Researcher: The surface this nanobody covers, on the C-terminal domain of the transcriptional coactivator p15 (PC4), is made of strands, a neighbouring helix and the tail that follows it.

The target sequence is: MDYKIIEELATLSTDSKGRKKKLIKISWYGKEPGYEIRTFDKDGTPLKRAMLTEDEYQELAKFMIGNY

The starting nanobody is: QVQLQESGGGLVQAGGSLRLSCAKSGRGVTIQIMGWFRQAPGKEREFVAAIFWRGGSPNYADSVKGRFTILRDKGMNTAYLQMNSLEPEDTAVYYCAANGYDSTRGKYENFWGQGTQVTVSS

Structure prediction before any mutation:
Amino acid sequence: MDYKIIEELATLSTDSKGRKKKLIKISWYGKEPGYEIRTFDKDGTPLKRAMLTEDEYQELAKFMIGNY
Amino acid sequence: QVQLQESGGGLVQAGGSLRLSCAKSGRGVTIQIMGWFRQAPGKEREFVAAIFWRGGSPNYADSVKGRFTILRDKGMNTAYLQMNSLEPEDTAVYYCAANGYDSTRGKYENFWGQGTQVTVSS
């Protein structure tokens, strides 16, 4: 296990099997932390991800709070 | 039921500072992100700043970067907007906003405060 979750910023969904999709700040292999949307299984095992650039993270935050 | 209550607005001279507060009260909603919008007379409401409740880099509109700072205090369930170097163009009603999971309704929802007036005189 070569990662460290720095912060879990939001849970975006939970499905019927207990899988959670989260916005997180994470460091892989001791590298500079970054942002991702990542799915976790019910036991907390990390599954698929979408990496976010800083600009994408910023735009996502604006959208989440300003949703109409 | 969740309520957002703003405070700290008022009249200030250009170059001055104000600190807005937004307190969340009520149960059944887990906040993910809180922030501020503003609306000047005759203009559309615009984004000012936001912060994820658990962490991450704060987000700012370009027009306020370097002058405004968003902060939160988890223990007080309160977000703050520190506004420095105020200009007449910052005159607006400032609205607290949040997004969170409402366990009673089973979905994520946006919440808005009633707004607080900030007036910057030249």
């Amino acid at each position: 296990m070569d990662y460290k979750i720095i912060e879990e910023l939001a849970t975006l969904s939970t499905d019927s099997k207990g899988r959670k999709k989260k916005l997180i700040k994470i460091s892989w292999y001791g590298k500079e932390p970054g942002y991702e949307i990542r799915t976790f299984d019910k036991d907390g095992t990390p599954l698929k991800r979408a990496m976010l650039t800083e600009d994408e993270y910023q735009e996502l935050a604006k959208f989440m709070i300003g949703n109409y | 039921q969740v309520q957002l209550q703003e405070s700290g607005g008022g009249l200030v001279q250009a170059g001055g500072s104000l600190r807005l507060s937004c307190a969340k009260s009520g149960r059944g909603v887990t906040i993910q992100i809180m922030g501020w919008f503003r609306q000047a007379p005759g203009k559309e409401r615009e984004f000012v700043a936001a912060i994820f409740w658990r962490g991450g880099s704060p987000n700012y509109a370009d027009s306020v970067k370097g002058r405004f700072t968003i902060l939160r205090d988890k223990g007080m369930n309160t977000a703050y907007l520190q506004m420095n170097s105020l200009e007449p163009e910052d005159t607006a009603v400032y609205y607290c906003a949040a997004n969170g999971y409402d366990s009673t309704r089973g979905k994520y929802e946006n919440f808005w405060g009633q707004g607080t007036q900030v007036t910057v005189s030249s």

Modeller: Every structure and effect on binding here is computed, not measured. Numbering runs sequentially along each chain, with no antibody scheme, and mutations are always in the binder. Each trial is compared with the working design, the best one so far.

Researcher: If I33L in CDR1 were the only change, would predicted binding stay the same?

Modeller: Yes, about the same, so I33 stays. It rests against A61 and I65 on the target's helix. Leucine, equally hydrophobic but branched differently, also reaches target M64, with no evident benefit.

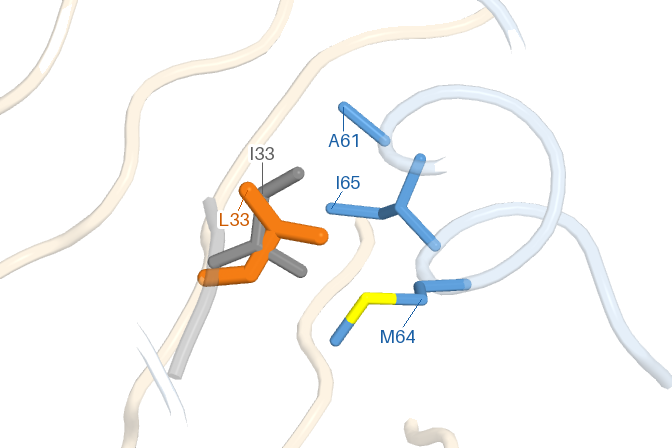
I33L beside target A61, M64 and I65, with the old side chain gray, the new one orange and target residues blue. Dashes in these pictures mark polar contacts in a single prediction; some don't hold up in repeat predictions, and the text doesn't count them.

Researcher: After R54K in CDR2, does the nanobody bind more or less avidly?

Modeller: Apparently neither; predicted binding barely moves, and R54 stays. Both side chains are positive and only graze target E7, E8 and L9, so there seems little to gain or lose.

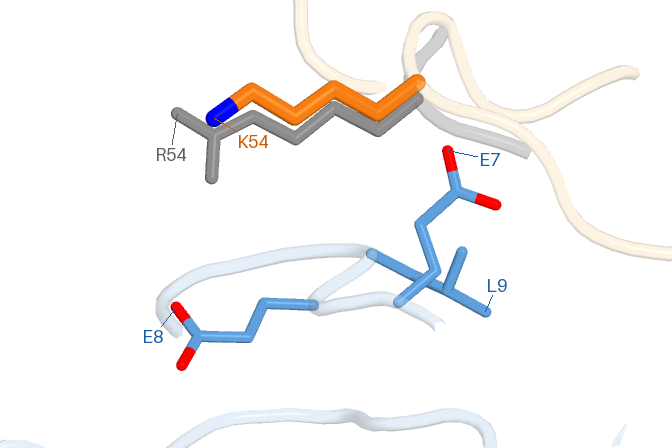
R54K with target E7, E8 and L9.

Researcher: Is N59Y, also in CDR2, predicted to improve on the working design?

Modeller: No, it is a step backward. Binder N59 lies against Q58 on the target's helix and hydrogen-bonds to it. The tyrosine variant has no reliable placement, so I can only infer that a bulky ring replaces that small amide poorly.

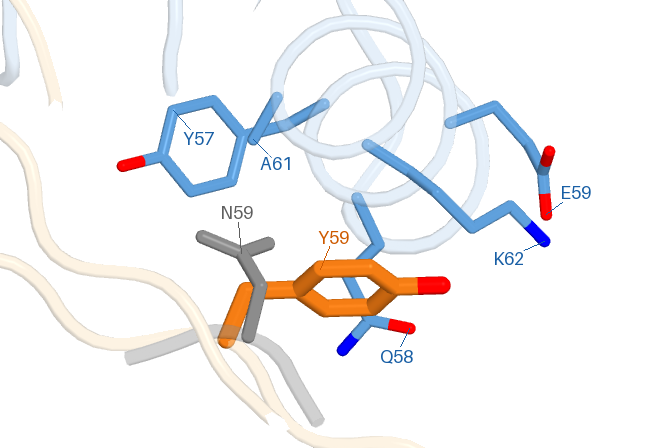
N59Y with target Y57, Q58, E59, A61 and K62.

Researcher: Is F52N in CDR2 a gain or a loss?

Modeller: A predicted loss. Binder F52 sits among target L9, L23, Y57, A61 and M64, a hydrophobic patch where strands meet helix. The variant's position is uncertain, but a small polar side chain would probably leave that patch poorly covered.

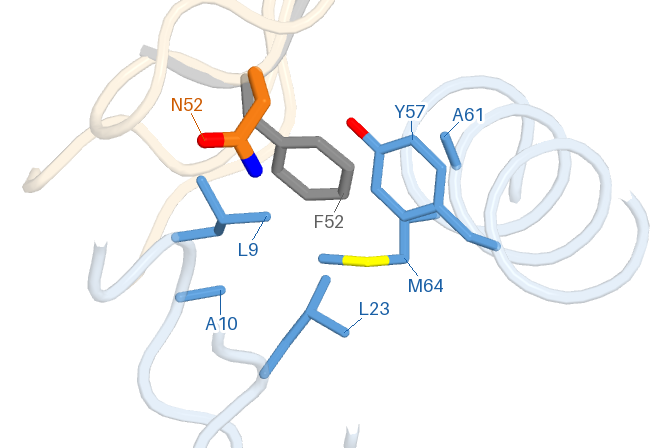
F52N, laid onto the earlier design's pose, with target L9, A10, L23, Y57, A61 and M64.

Researcher: Does F52M make a stronger binder than the working design?

Modeller: No, it is predicted to be weaker, again without a dependable pose. Methionine is hydrophobic, so that property alone seems insufficient. The patch may need phenylalanine's broad, rigid ring.

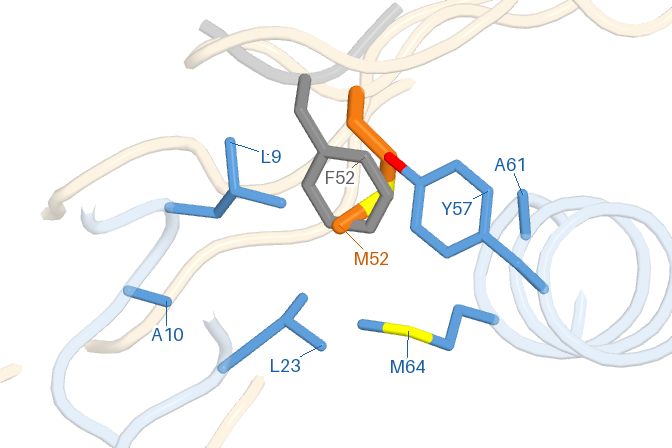
F52M with target L9, A10, L23, Y57, A61 and M64.

Researcher: With only G55Y changed in CDR2, would binding hold steady?

Modeller: No, it is expected to fall. Binder G55 just brushes target E7 and L9, and the variant cannot be placed with confidence, so contacts explain little. The loop may need glycine's flexibility or lack room for a ring.

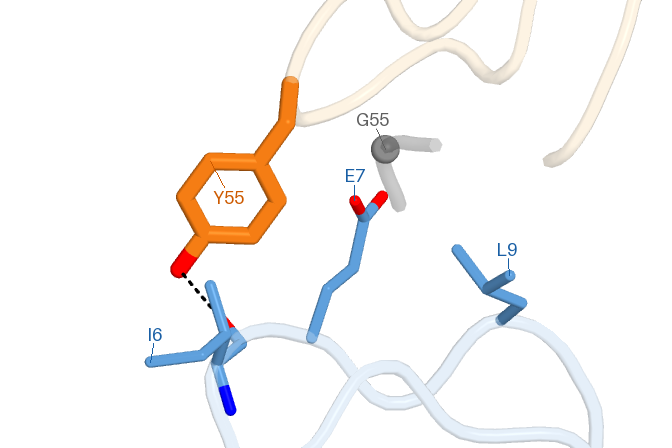
G55Y with target I6, E7 and L9.

Researcher: Does N59K leave the nanobody binding more or less avidly?

Modeller: Less avidly, the prediction suggests, and no clear pose emerges. Like tyrosine, lysine may fail to reproduce asparagine's hydrogen bond to target Q58. Its charge could also be unwelcome near target K62.

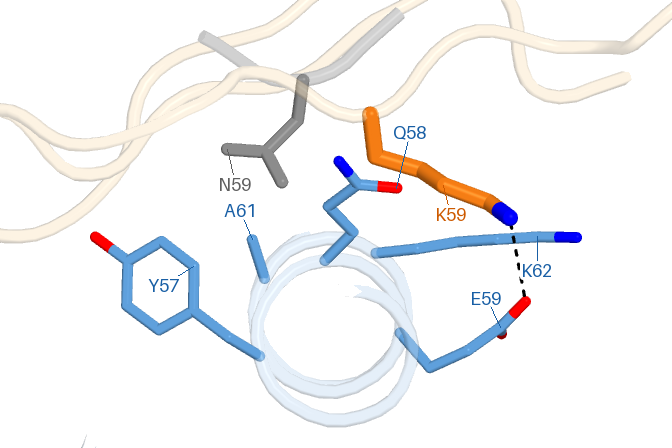
N59K with target Y57, Q58, E59, A61 and K62.

Researcher: Are S57T in CDR2 and N110L in CDR3, taken together, a predicted improvement?

Modeller: Yes, and the pair enters the working design. Binder T57 keeps serine's backbone hydrogen bonds to target Y35 and Y57, plus its side-chain bond to Y35. Binder L110 gives up asparagine's contact and hydrogen bond with target N67 and settles against target I65.

Elsewhere, binder I33 reaches target M64, and framework residues F37 and F47 meet target N67. Better hydrophobic cover at the helix end is a plausible reason, but neither mutation can be credited alone.

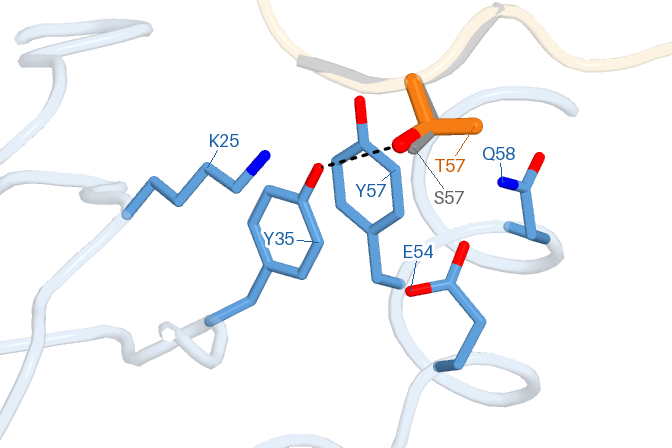
S57T with target K25, Y35, E54, Y57 and Q58.

Researcher: Would you call N99M in CDR3 a gain or a loss?

Modeller: A large predicted loss. Binder N99 hydrogen-bonds to the backbone of target M64, which methionine's side chain cannot do in the same way. No trustworthy pose remains, but that polar anchor appears to matter even beside hydrophobic residues.

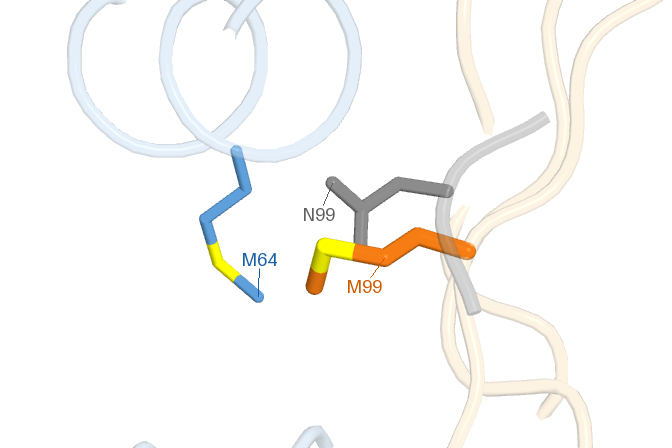
N99M with target M64.

Researcher: On this working design, does R54K give a stronger binder?

Modeller: No, an equivalent one by prediction, so arginine stays. Binder R54 now hydrogen-bonds to the backbone of target E8, whereas lysine only skims target E7, E8 and L9. That bond seems to contribute little.

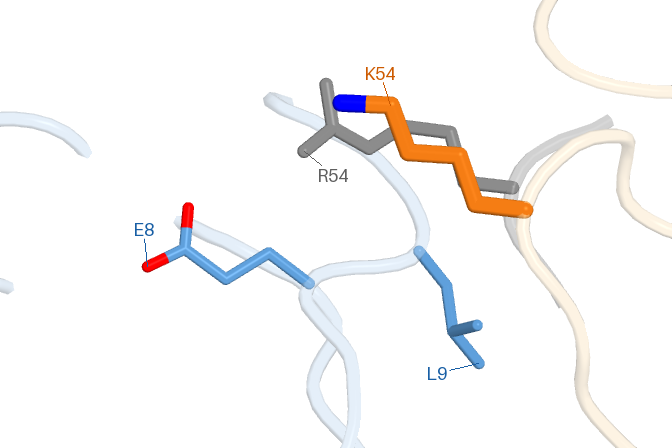
R54K with target E8 and L9.

Researcher: If N59W and L110D were the only differences, would binding be unchanged?

Modeller: No, it is predicted to drop sharply, with no credible pose. Binder N59 now bonds to both the backbone and side chain of target Q58 and also touches target K62. Tryptophan may disrupt that fit, while aspartate would put a charge where leucine meets hydrophobic target I65. Either or both could be responsible.

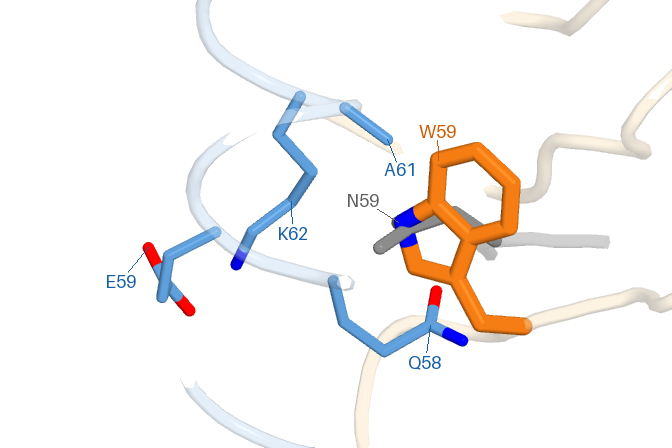
N59W with target Q58, E59, A61 and K62.

Researcher: After G35K in CDR1 together with T57I, is binding more or less avid?

Modeller: Far less avid in the prediction, and the pose is unresolved. Binder G35 lies just within reach of target I65, where a long, charged lysine might crowd the interface. Isoleucine at binder 57 lacks the hydroxyl that bonds to target Y35. Their effects cannot be separated here.

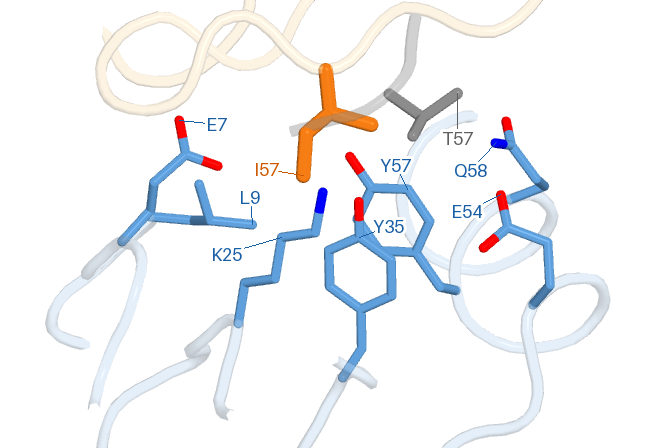
T57I, laid onto the earlier design's pose, with target E7, L9, K25, Y35, E54, Y57 and Q58.

Researcher: Is F52M predicted to improve the current working design?

Modeller: No, it is a step backward. Methionine keeps only target M64, losing phenylalanine's contacts with target L9, L23, Y57 and A61. Binder T57 also loses its backbone hydrogen bond to target Y57. This suggests the ring both fills the patch and steadies the rest of CDR2.

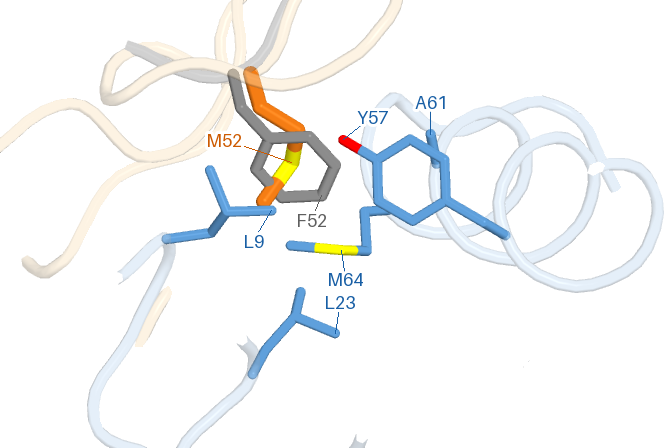
F52M with target L9, L23, Y57, A61 and M64.

Researcher: Is Y108N in CDR3 a gain or a loss?

Modeller: A large predicted gain, and it joins the working design. Tyrosine hydrogen-bonds to the backbone of target T11, while asparagine bonds to the backbones of T11 and L12. Binder Q32 and Y101 now rest on target T11, and binder N99 on target M64, though binder I33 loses M64. A compact amide suits exposed strand backbone and may let the loop sit closer.

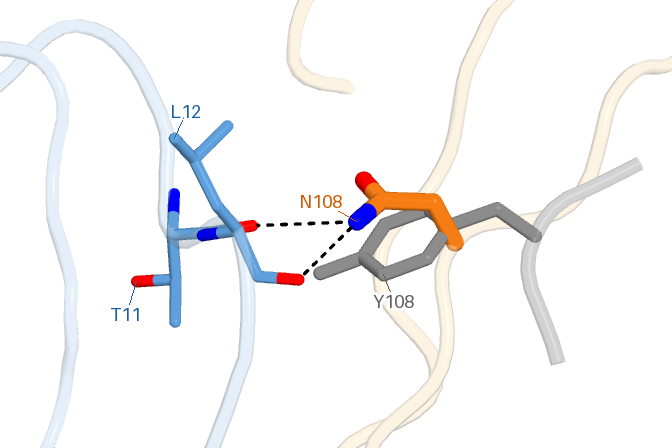
Y108N with target T11 and L12.

Researcher: Is the N59D variant a stronger binder?

Modeller: No, it is predicted to be much weaker. Aspartate still touches target Q58 and forms a salt bridge with target K62, but asparagine's hydrogen bonds to Q58 vanish. The two are nearly the same size, yet aspartate lacks the amide's hydrogen-bond donor. I infer that the neutral amide's fit matters more than the charge pair, consistent with the tyrosine and lysine results.

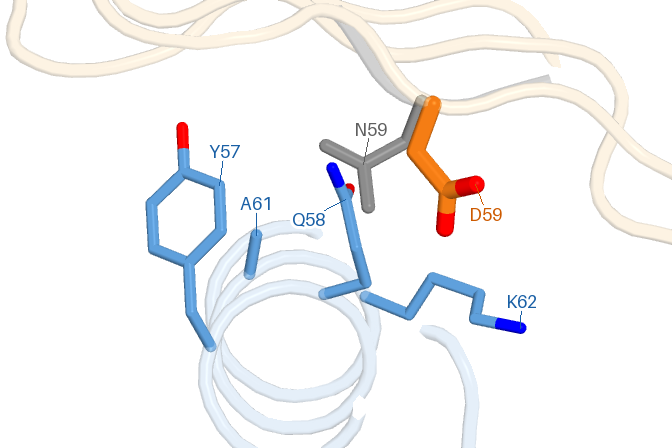
N59D with target Y57, Q58, A61 and K62.

Researcher: If I33L were now the only difference from the working design, would binding remain the same?

Modeller: No, it is predicted to increase, and leucine is kept. As before, it retains target A61 and I65 and adds M64. Binder F52 gains target A10 and binder Y101 gains target S13, while binder Q32 stops resting on target T11.

Leucine's own contacts match those in its earlier, neutral trial, so they do not explain the difference. Its value seems to depend on the mutations adopted since.

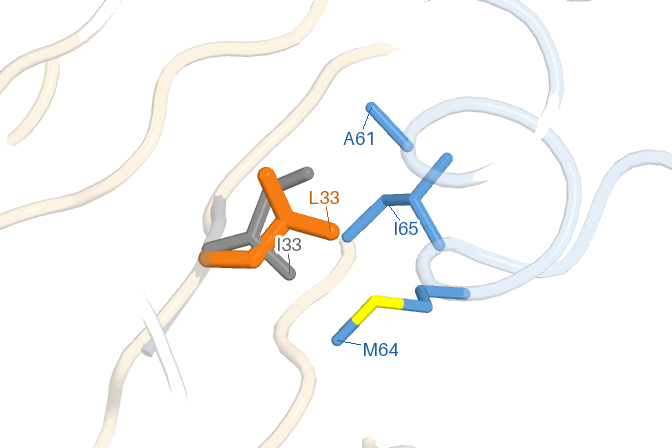
I33L with target A61, M64 and I65.

Researcher: With that leucine in place, does R54K bind more or less avidly?

Modeller: Apparently neither; computed binding is about level, and R54 stays. Arginine here lies against target E7, forms a salt bridge with it and bonds to the backbone of target E8. Lysine makes only glancing contact, while binder G56 gains a backbone hydrogen bond to E7. That may compensate, or this edge may simply matter little.

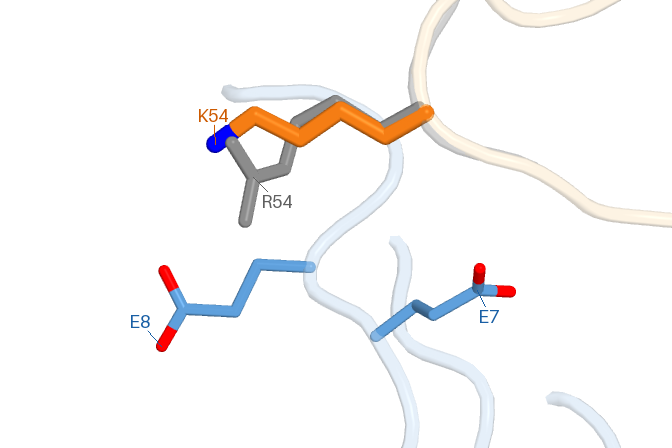
R54K with target E7 and E8.

Researcher: Which design is best overall?

Modeller: The one carrying I33L, S57T, Y108N and N110L. It is predicted to bind far better than the start, with a confidently modelled interface.

Its sequence is: QVQLQESGGGLVQAGGSLRLSCAKSGRGVTIQLMGWFRQAPGKEREFVAAIFWRGGTPNYADSVKGRFTILRDKGMNTAYLQMNSLEPEDTAVYYCAANGYDSTRGKNELFWGQGTQVTVSS

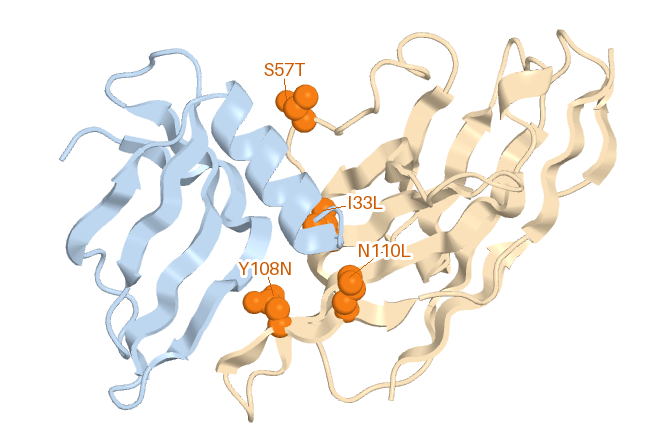
The final complex, target pale blue and binder pale orange, with side chains that differ from the start as orange spheres.

Researcher: What does this target want from a binder?

Modeller: The predictions favor a hydrophobic centre bordered by compact polar groups. Binder F52 supplies an aromatic ring between the target's strands and helix. Binder L33 covers target A61, M64 and I65, while binder F37, F47, A97 and L110 also gather around I65.

Around that centre they favor asparagines: binder N59 for target Q58, N99 for the backbone of target M64, and N108 for the backbone of target L12. Binder Q32 and Y101 add hydrogen bonds to target T11 and T14, and binder T57 offers a hydroxyl to target Y35, though these were never tested alone. Binder 54 accepts arginine or lysine.

They disfavor asparagine or methionine at binder 52, tyrosine at 55, methionine at 99, and bulky or charged residues at 59, even one that makes a salt bridge. Lysine at 35, isoleucine at 57 and aspartate at 110 are also suspect, but each appeared only alongside another mutation.